User: How does this starting minibinder sit on its target, a DUF3906 domain-containing protein from Paenibacillus?

Target: MYLYRLEADTSAGPFTIIIAADGEEKAFAAAEEHLQRQVLPAPTITELTIVEKKRLVPGAGYVVAISEPR

Binder: SYLTYDEVEKRLKRRGISSDFVADLKKHIESVSGNGLHSYAEDVKADDGTEYEVIALFSIDGDDAYIALLKLLERQ

Predicted structure:
């Protein structure tokens, strides 16, 4: 089980997505599903990149910058 | 919307990837038979030494091909 950090380029702009998954294929699929369910209207995804992974253990996480201009 | 070959090439160049990926993708698409969704993957190396697996998802509709999504896996 891993904790993945993904970056997405979409019609609704860029997103950082954090996924707990058991492999890269499942991480991609989960990220796509979350974008489709949580972003309205549903975005078109043009690029999706796994940029980091680490083992999912207590205390695992990522620091992600905020304050992207709208 | 779909990605053009030029857009794929620009995205890879922005990551410092000097690769024959687009040329190889074109050859692969020409070799594919059957309508529907397909993928093509190639390992590449950026100028800074970072390695990626690059995956293009494309669909075939008769004589037409459409690149729908680019997935990248940065190797650690």

Expert: Its third strand pairs with the target's backbone at T46, L48 and I50. Binder K71 reaches the target helix, while the binder's first helix offers R11 and R15 to target E47. All structures and binding outcomes here are predictions, with no measurements behind them.

User: Assess whether L to K at position 3, R to P at 11 and R to M at 15 damage binding. Loop residue L3 touches target T46; both arginines form salt bridges with target E47.

Expert: They do; predicted binding suffers greatly, and no reliable pose emerges. Lost salt bridges and a helix-breaking proline may both contribute.

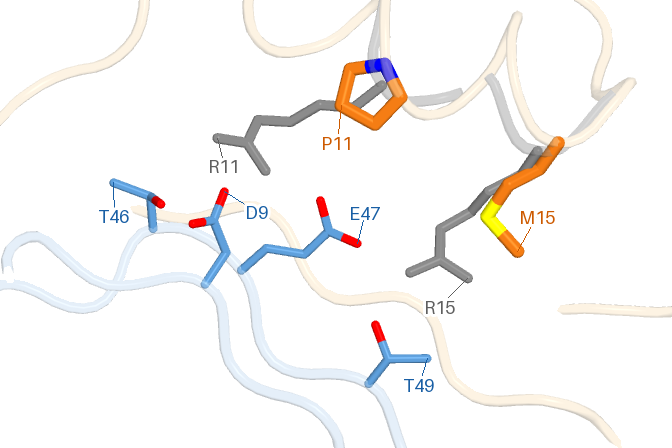
R to P at 11 and R to M at 15, overlaid on the earlier pose near D9 and E47 (old side chains gray, new orange, target blue). Only one of the repeated predictions is pictured each time, with dashes for its possible hydrogen bonds; the text follows the consensus of the predictions, so the two can differ.

User: Do K to F at position 71, L to I at 72 and E to W at 74 enhance binding? K71 meets target F28 and E32; the others pair with target I50.

Expert: No, they sharply reduce predicted binding, leaving the binder's placement uncertain. Losing the charge facing E32 may matter.

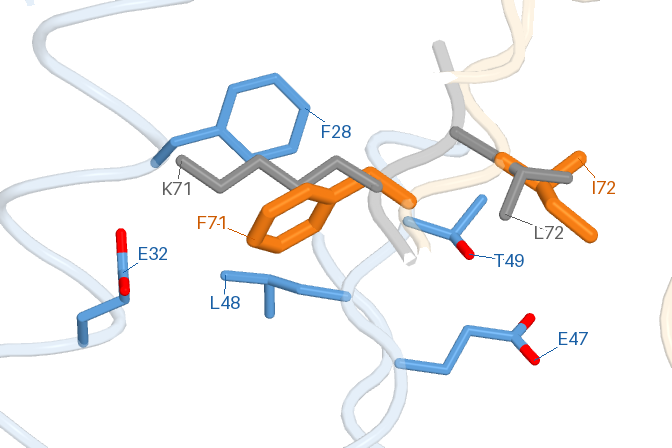
K to F at 71 and L to I at 72, overlaid on the earlier pose near target F28 and E47.

User: Are L to Y at position 69 and E to I at 74 harmful or helpful? L69 lies against target I45, T46 and E47; E74 makes only backbone contact.

Expert: Helpful, the predictions suggest, and this becomes the current lead. Y69 hydrogen-bonds to target E32 and I74 rests on target V51; either could explain the gain.

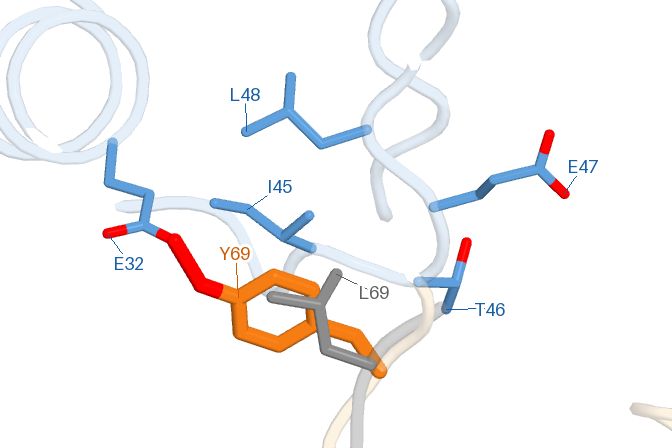
L to Y at 69, near target E32 and I45.

User: Assess whether Y to V at position 69 and K to L at 71 damage binding. Both old residues engage target E32.

Expert: They do; modelled binding suffers badly. V69 and L71 still touch the target, but neither can hydrogen-bond, suggesting E32 needs polar partners.

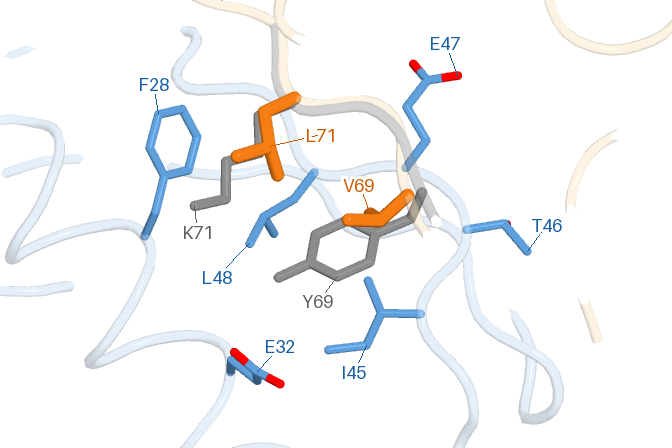
Y to V at 69 and K to L at 71, near target F28 and E32.

User: Does the variant with R to Y at position 11, A to W at 68 and I to L at 74 enhance binding? On the target, R11 bonds to D9, T46 and E47, A68 grazes I45, and I74 covers V51.

Expert: No, predicted binding falls steeply. Y11 merely touches T46, while the strand contacts persist, so the lost salt bridges or tryptophan's bulk may be responsible.

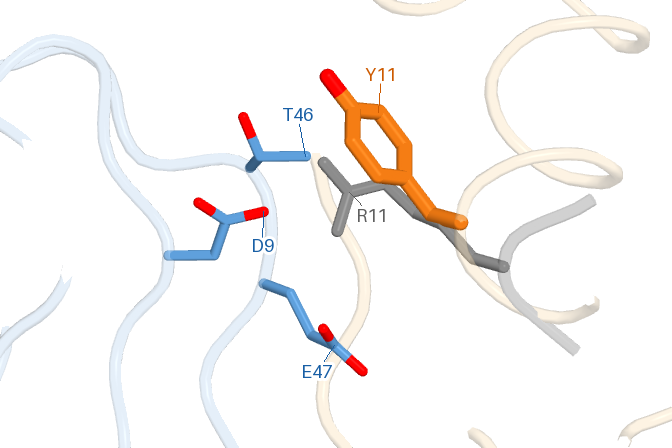
R to Y at 11, near target D9 and E47.

User: Are L to V at position 3 and Y to E at 69 harmful or helpful? Both old residues touch target T46, and Y69 bonds to target E32.

Expert: Harmful, by prediction. V3 keeps its contact, but E69 puts negative charge beside E32, probably repelling it.

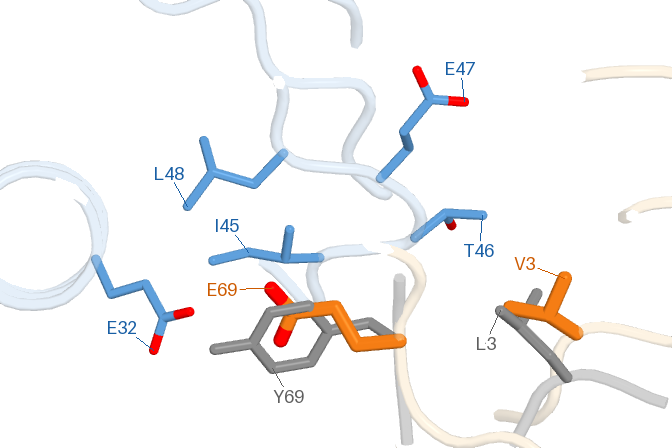
Y to E at 69 and L to V at 3, near target E32 and T46.

User: Assess whether K to R at position 71, L to Y at 72 and L to I at 73 damage binding. These respectively contact target F28 and E32, E47 and T49, and E24 and I50.

Expert: They don't; predicted binding improves, making this the current lead. R71 bridges target E25 and E32, Y72 hydrogen-bonds to E47, and I73 also reaches F28. All three plausibly suit this acidic surface with its hydrophobic patch.

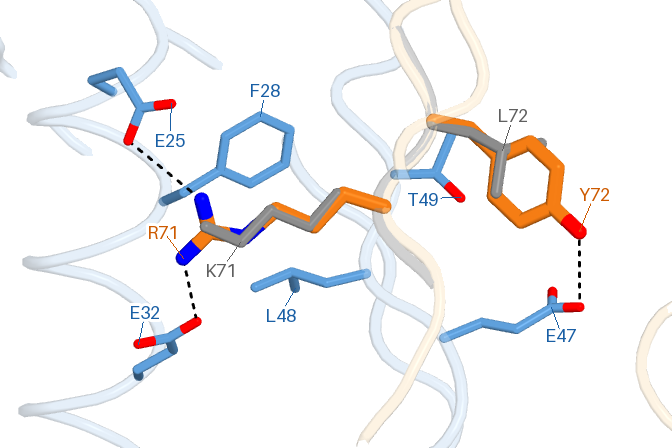
K to R at 71 and L to Y at 72, near target E25, E32 and E47.

User: Do S to A at position 1 and I to V at 74 enhance binding? S1 brushes target T44; I74 lies across target T49 and V51.

Expert: No, predicted binding is essentially unaltered, so the current lead stays. Valine loses T49 but keeps V51 and the backbone pairing, which seems sufficient.

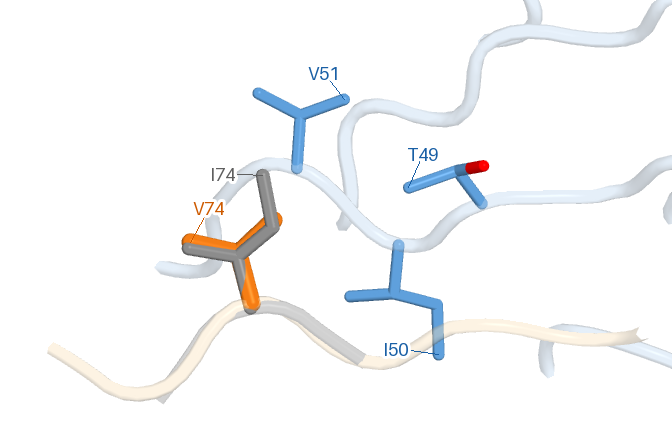
I to V at 74, near target T49 and V51.

User: Are L to F at position 70, I to R at 74 and Q to M at 76 harmful or helpful? L70 pairs with target T46 and L48; I74 and terminal Q76 contact target V51.

Expert: Very harmful, in the predictions. F70 keeps the pairing, but R74 approaches target R5, probably causing repulsion, and M76 loses its hold.

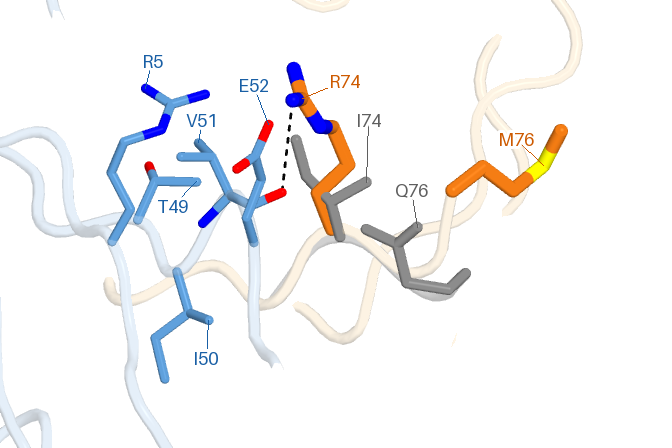
I to R at 74 and Q to M at 76, near target R5 and V51.

User: Assess whether R to P at position 71 and I to N at 73 damage binding. Both old residues lean on target F28.

Expert: They do; expected binding suffers severely, with no dependable pose. Proline probably distorts the strand while removing its salt bridges, and asparagine sacrifices hydrophobic surface.

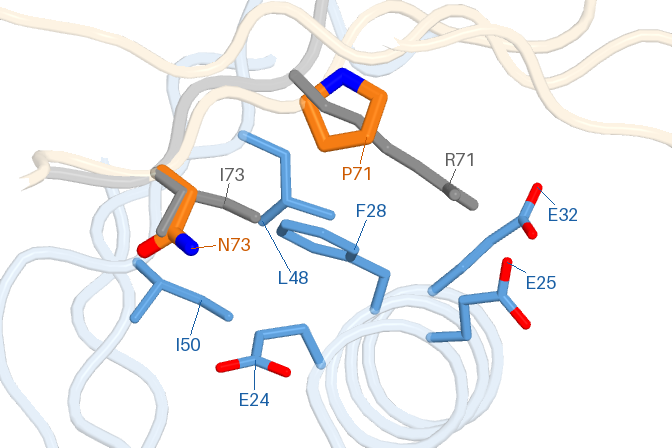
R to P at 71 and I to N at 73, near target E25, F28 and E32.

User: Do R to K at position 11 and E to A at 30 enhance binding? R11 bridges target D9 and E47; E30, in the binder's second helix, has no lasting target contact.

Expert: Yes, they enhance predicted binding, and this becomes the current lead. K11 touches E47 without either salt bridge and A30 stays uninvolved, so the contacts don't explain the gain.

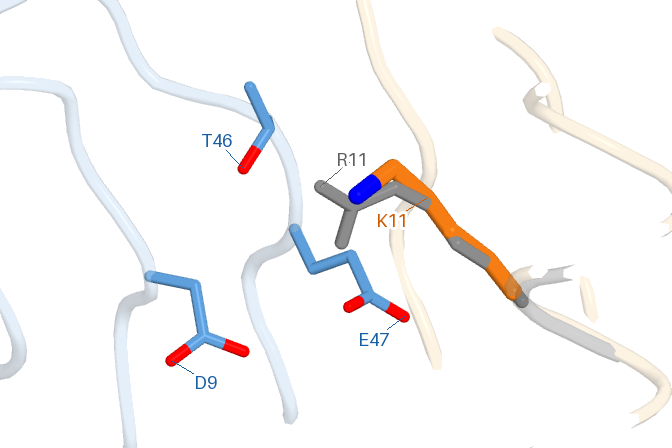
R to K at 11, near target D9 and E47.

User: Are K to T at position 11, R to G at 71 and I to D at 74 harmful or helpful? Their target partners include E47, E32 and V51, respectively.

Expert: Strongly harmful, as modelled, with no trustworthy placement. Glycine forfeits the salt bridges and may loosen the strand; aspartate probably suits V51 poorly.

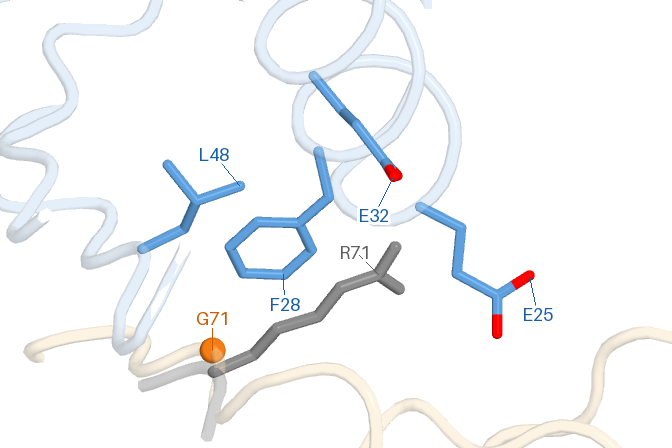
R to G at 71, near target E25, F28 and E32.

User: Assess whether R to L at position 14, R to M at 15 and Y to N at 69 damage binding. On the target, R14 skims E47, R15 bonds to E47 and T49, and Y69 spans E32, I45, T46 and L48.

Expert: They do; predicted binding suffers greatly. L14 and M15 disengage, N69 reaches only I45 and T46, and binder R71 loses target E25. Fewer partners for the target's glutamates may explain it, although binder K11 now bridges E47.

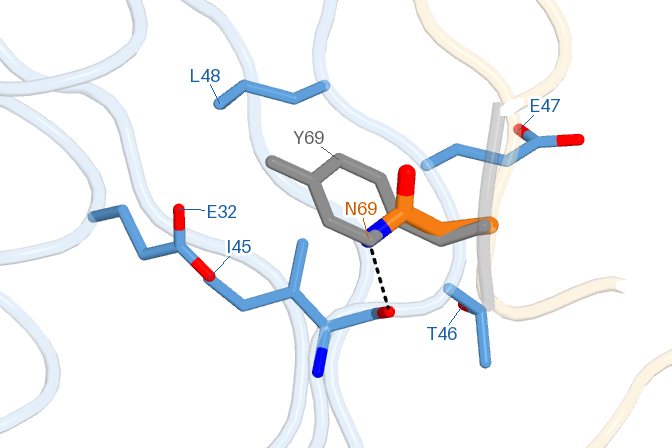
Y to N at 69, near target E32 and I45.

User: Do Y to V at position 69 and I to Y at 73 enhance binding? Y69 bonds to target E32; I73 nestles among target E24, F28 and I50.

Expert: No, they reduce predicted binding. V69 misses E32 and Y73 misses F28, apparently outweighing contacts gained elsewhere.

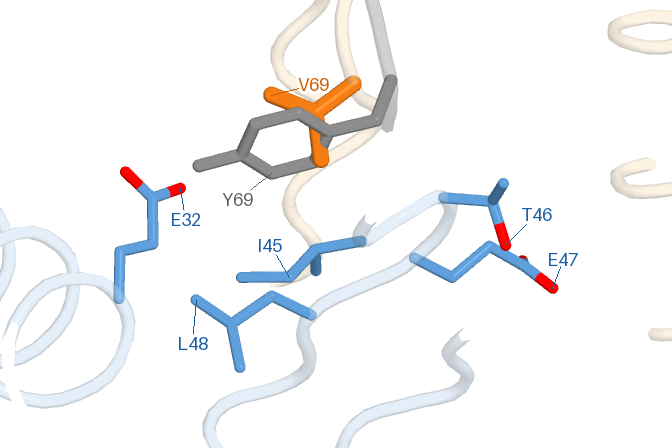
Y to V at 69, near target E32 and L48.

User: Are R to N at position 71 and I to L at 73 harmful or helpful? R71 bridges target E25 and E32; both residues touch target F28.

Expert: Very harmful, by prediction. N71 loses both salt bridges and L73 loses F28. Earlier leads tolerated L73, so the missing charge is the likelier cause.

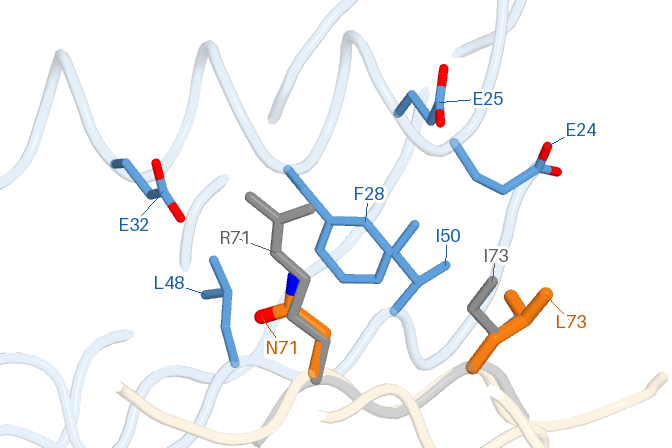
R to N at 71 and I to L at 73, near target E25, F28 and E32.

User: Assess whether K to L at position 11, I to A at 55 and Q to E at 76 damage binding. K11 touches target E47, second-strand I55 grazes target F28, and Q76 bonds to target V51.

Expert: They don't; predicted binding is stable, and the current lead stays. L11 rests against target T46 and E47, while the other two contacts vanish and seem dispensable.

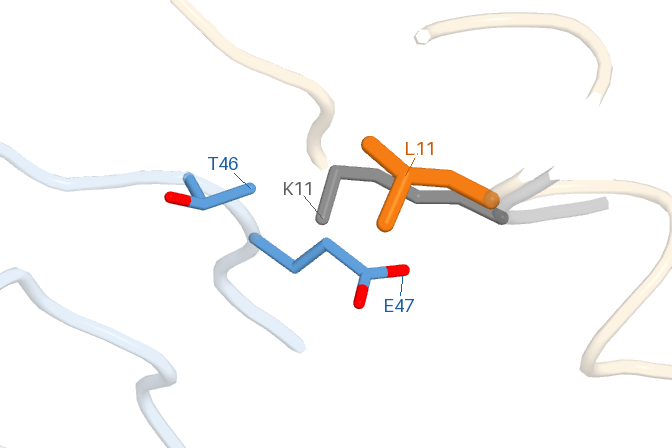
K to L at 11, near target T46 and E47.

User: Do L to P at position 70, I to L at 73 and I to Y at 74 enhance binding? L70 pairs with target T46 and L48; the isoleucines touch target F28 and V51, respectively.

Expert: No, they greatly reduce predicted binding. P70 lacks an amide hydrogen and loses the T46 bond, probably weakening the strand pairing. L73 also loses F28, while Y74 keeps its contacts.

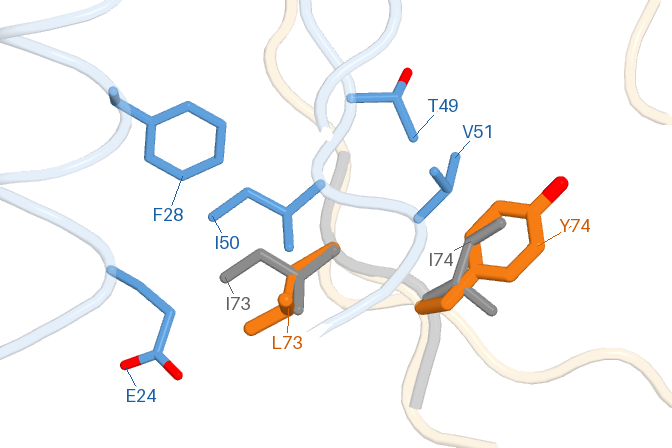
I to L at 73 and I to Y at 74, near target F28 and V51.

User: Which design is best overall, and what does this target want?

Expert: The current lead, predicted to bind far better than the start: SYLTYDEVEKKLKRRGISSDFVADLKKHIASVSGNGLHSYAEDVKADDGTEYEVIALFSIDGDDAYIAYLRYIIRQ

It carries K11, A30, Y69, R71, Y72, I73 and I74, and its interface is confidently modelled.

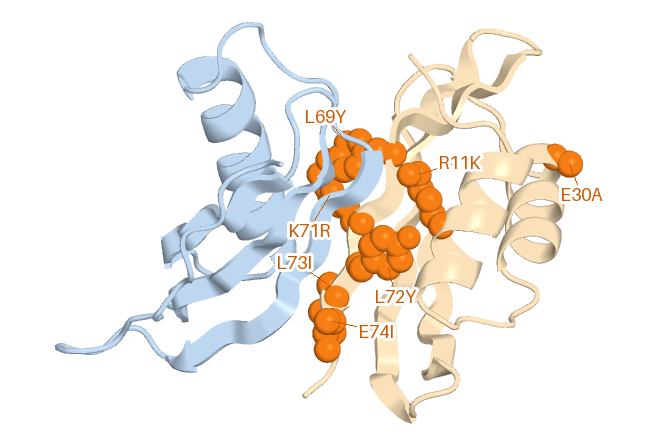
The final complex, with the target pale blue, the binder pale orange and substituted side chains as orange spheres.

The predictions favor a binder strand whose positions 70, 72 and 74 pair with the target's backbone. Along it, they favor tyrosines at 69 and 72 for target E32 and E47, a positive residue at 71 facing target E25 and E32, and beta-branched hydrophobic residues at 73 and 74 for target F28 and V51. Binder R15 adds a salt bridge, whereas position 11 seems not to need charge.

Substitutions came in groups, so individual roles are inferred. The predictions disfavor proline in the pairing strand, a neutral residue at 71, small or acidic residues at 69, and charge at 74.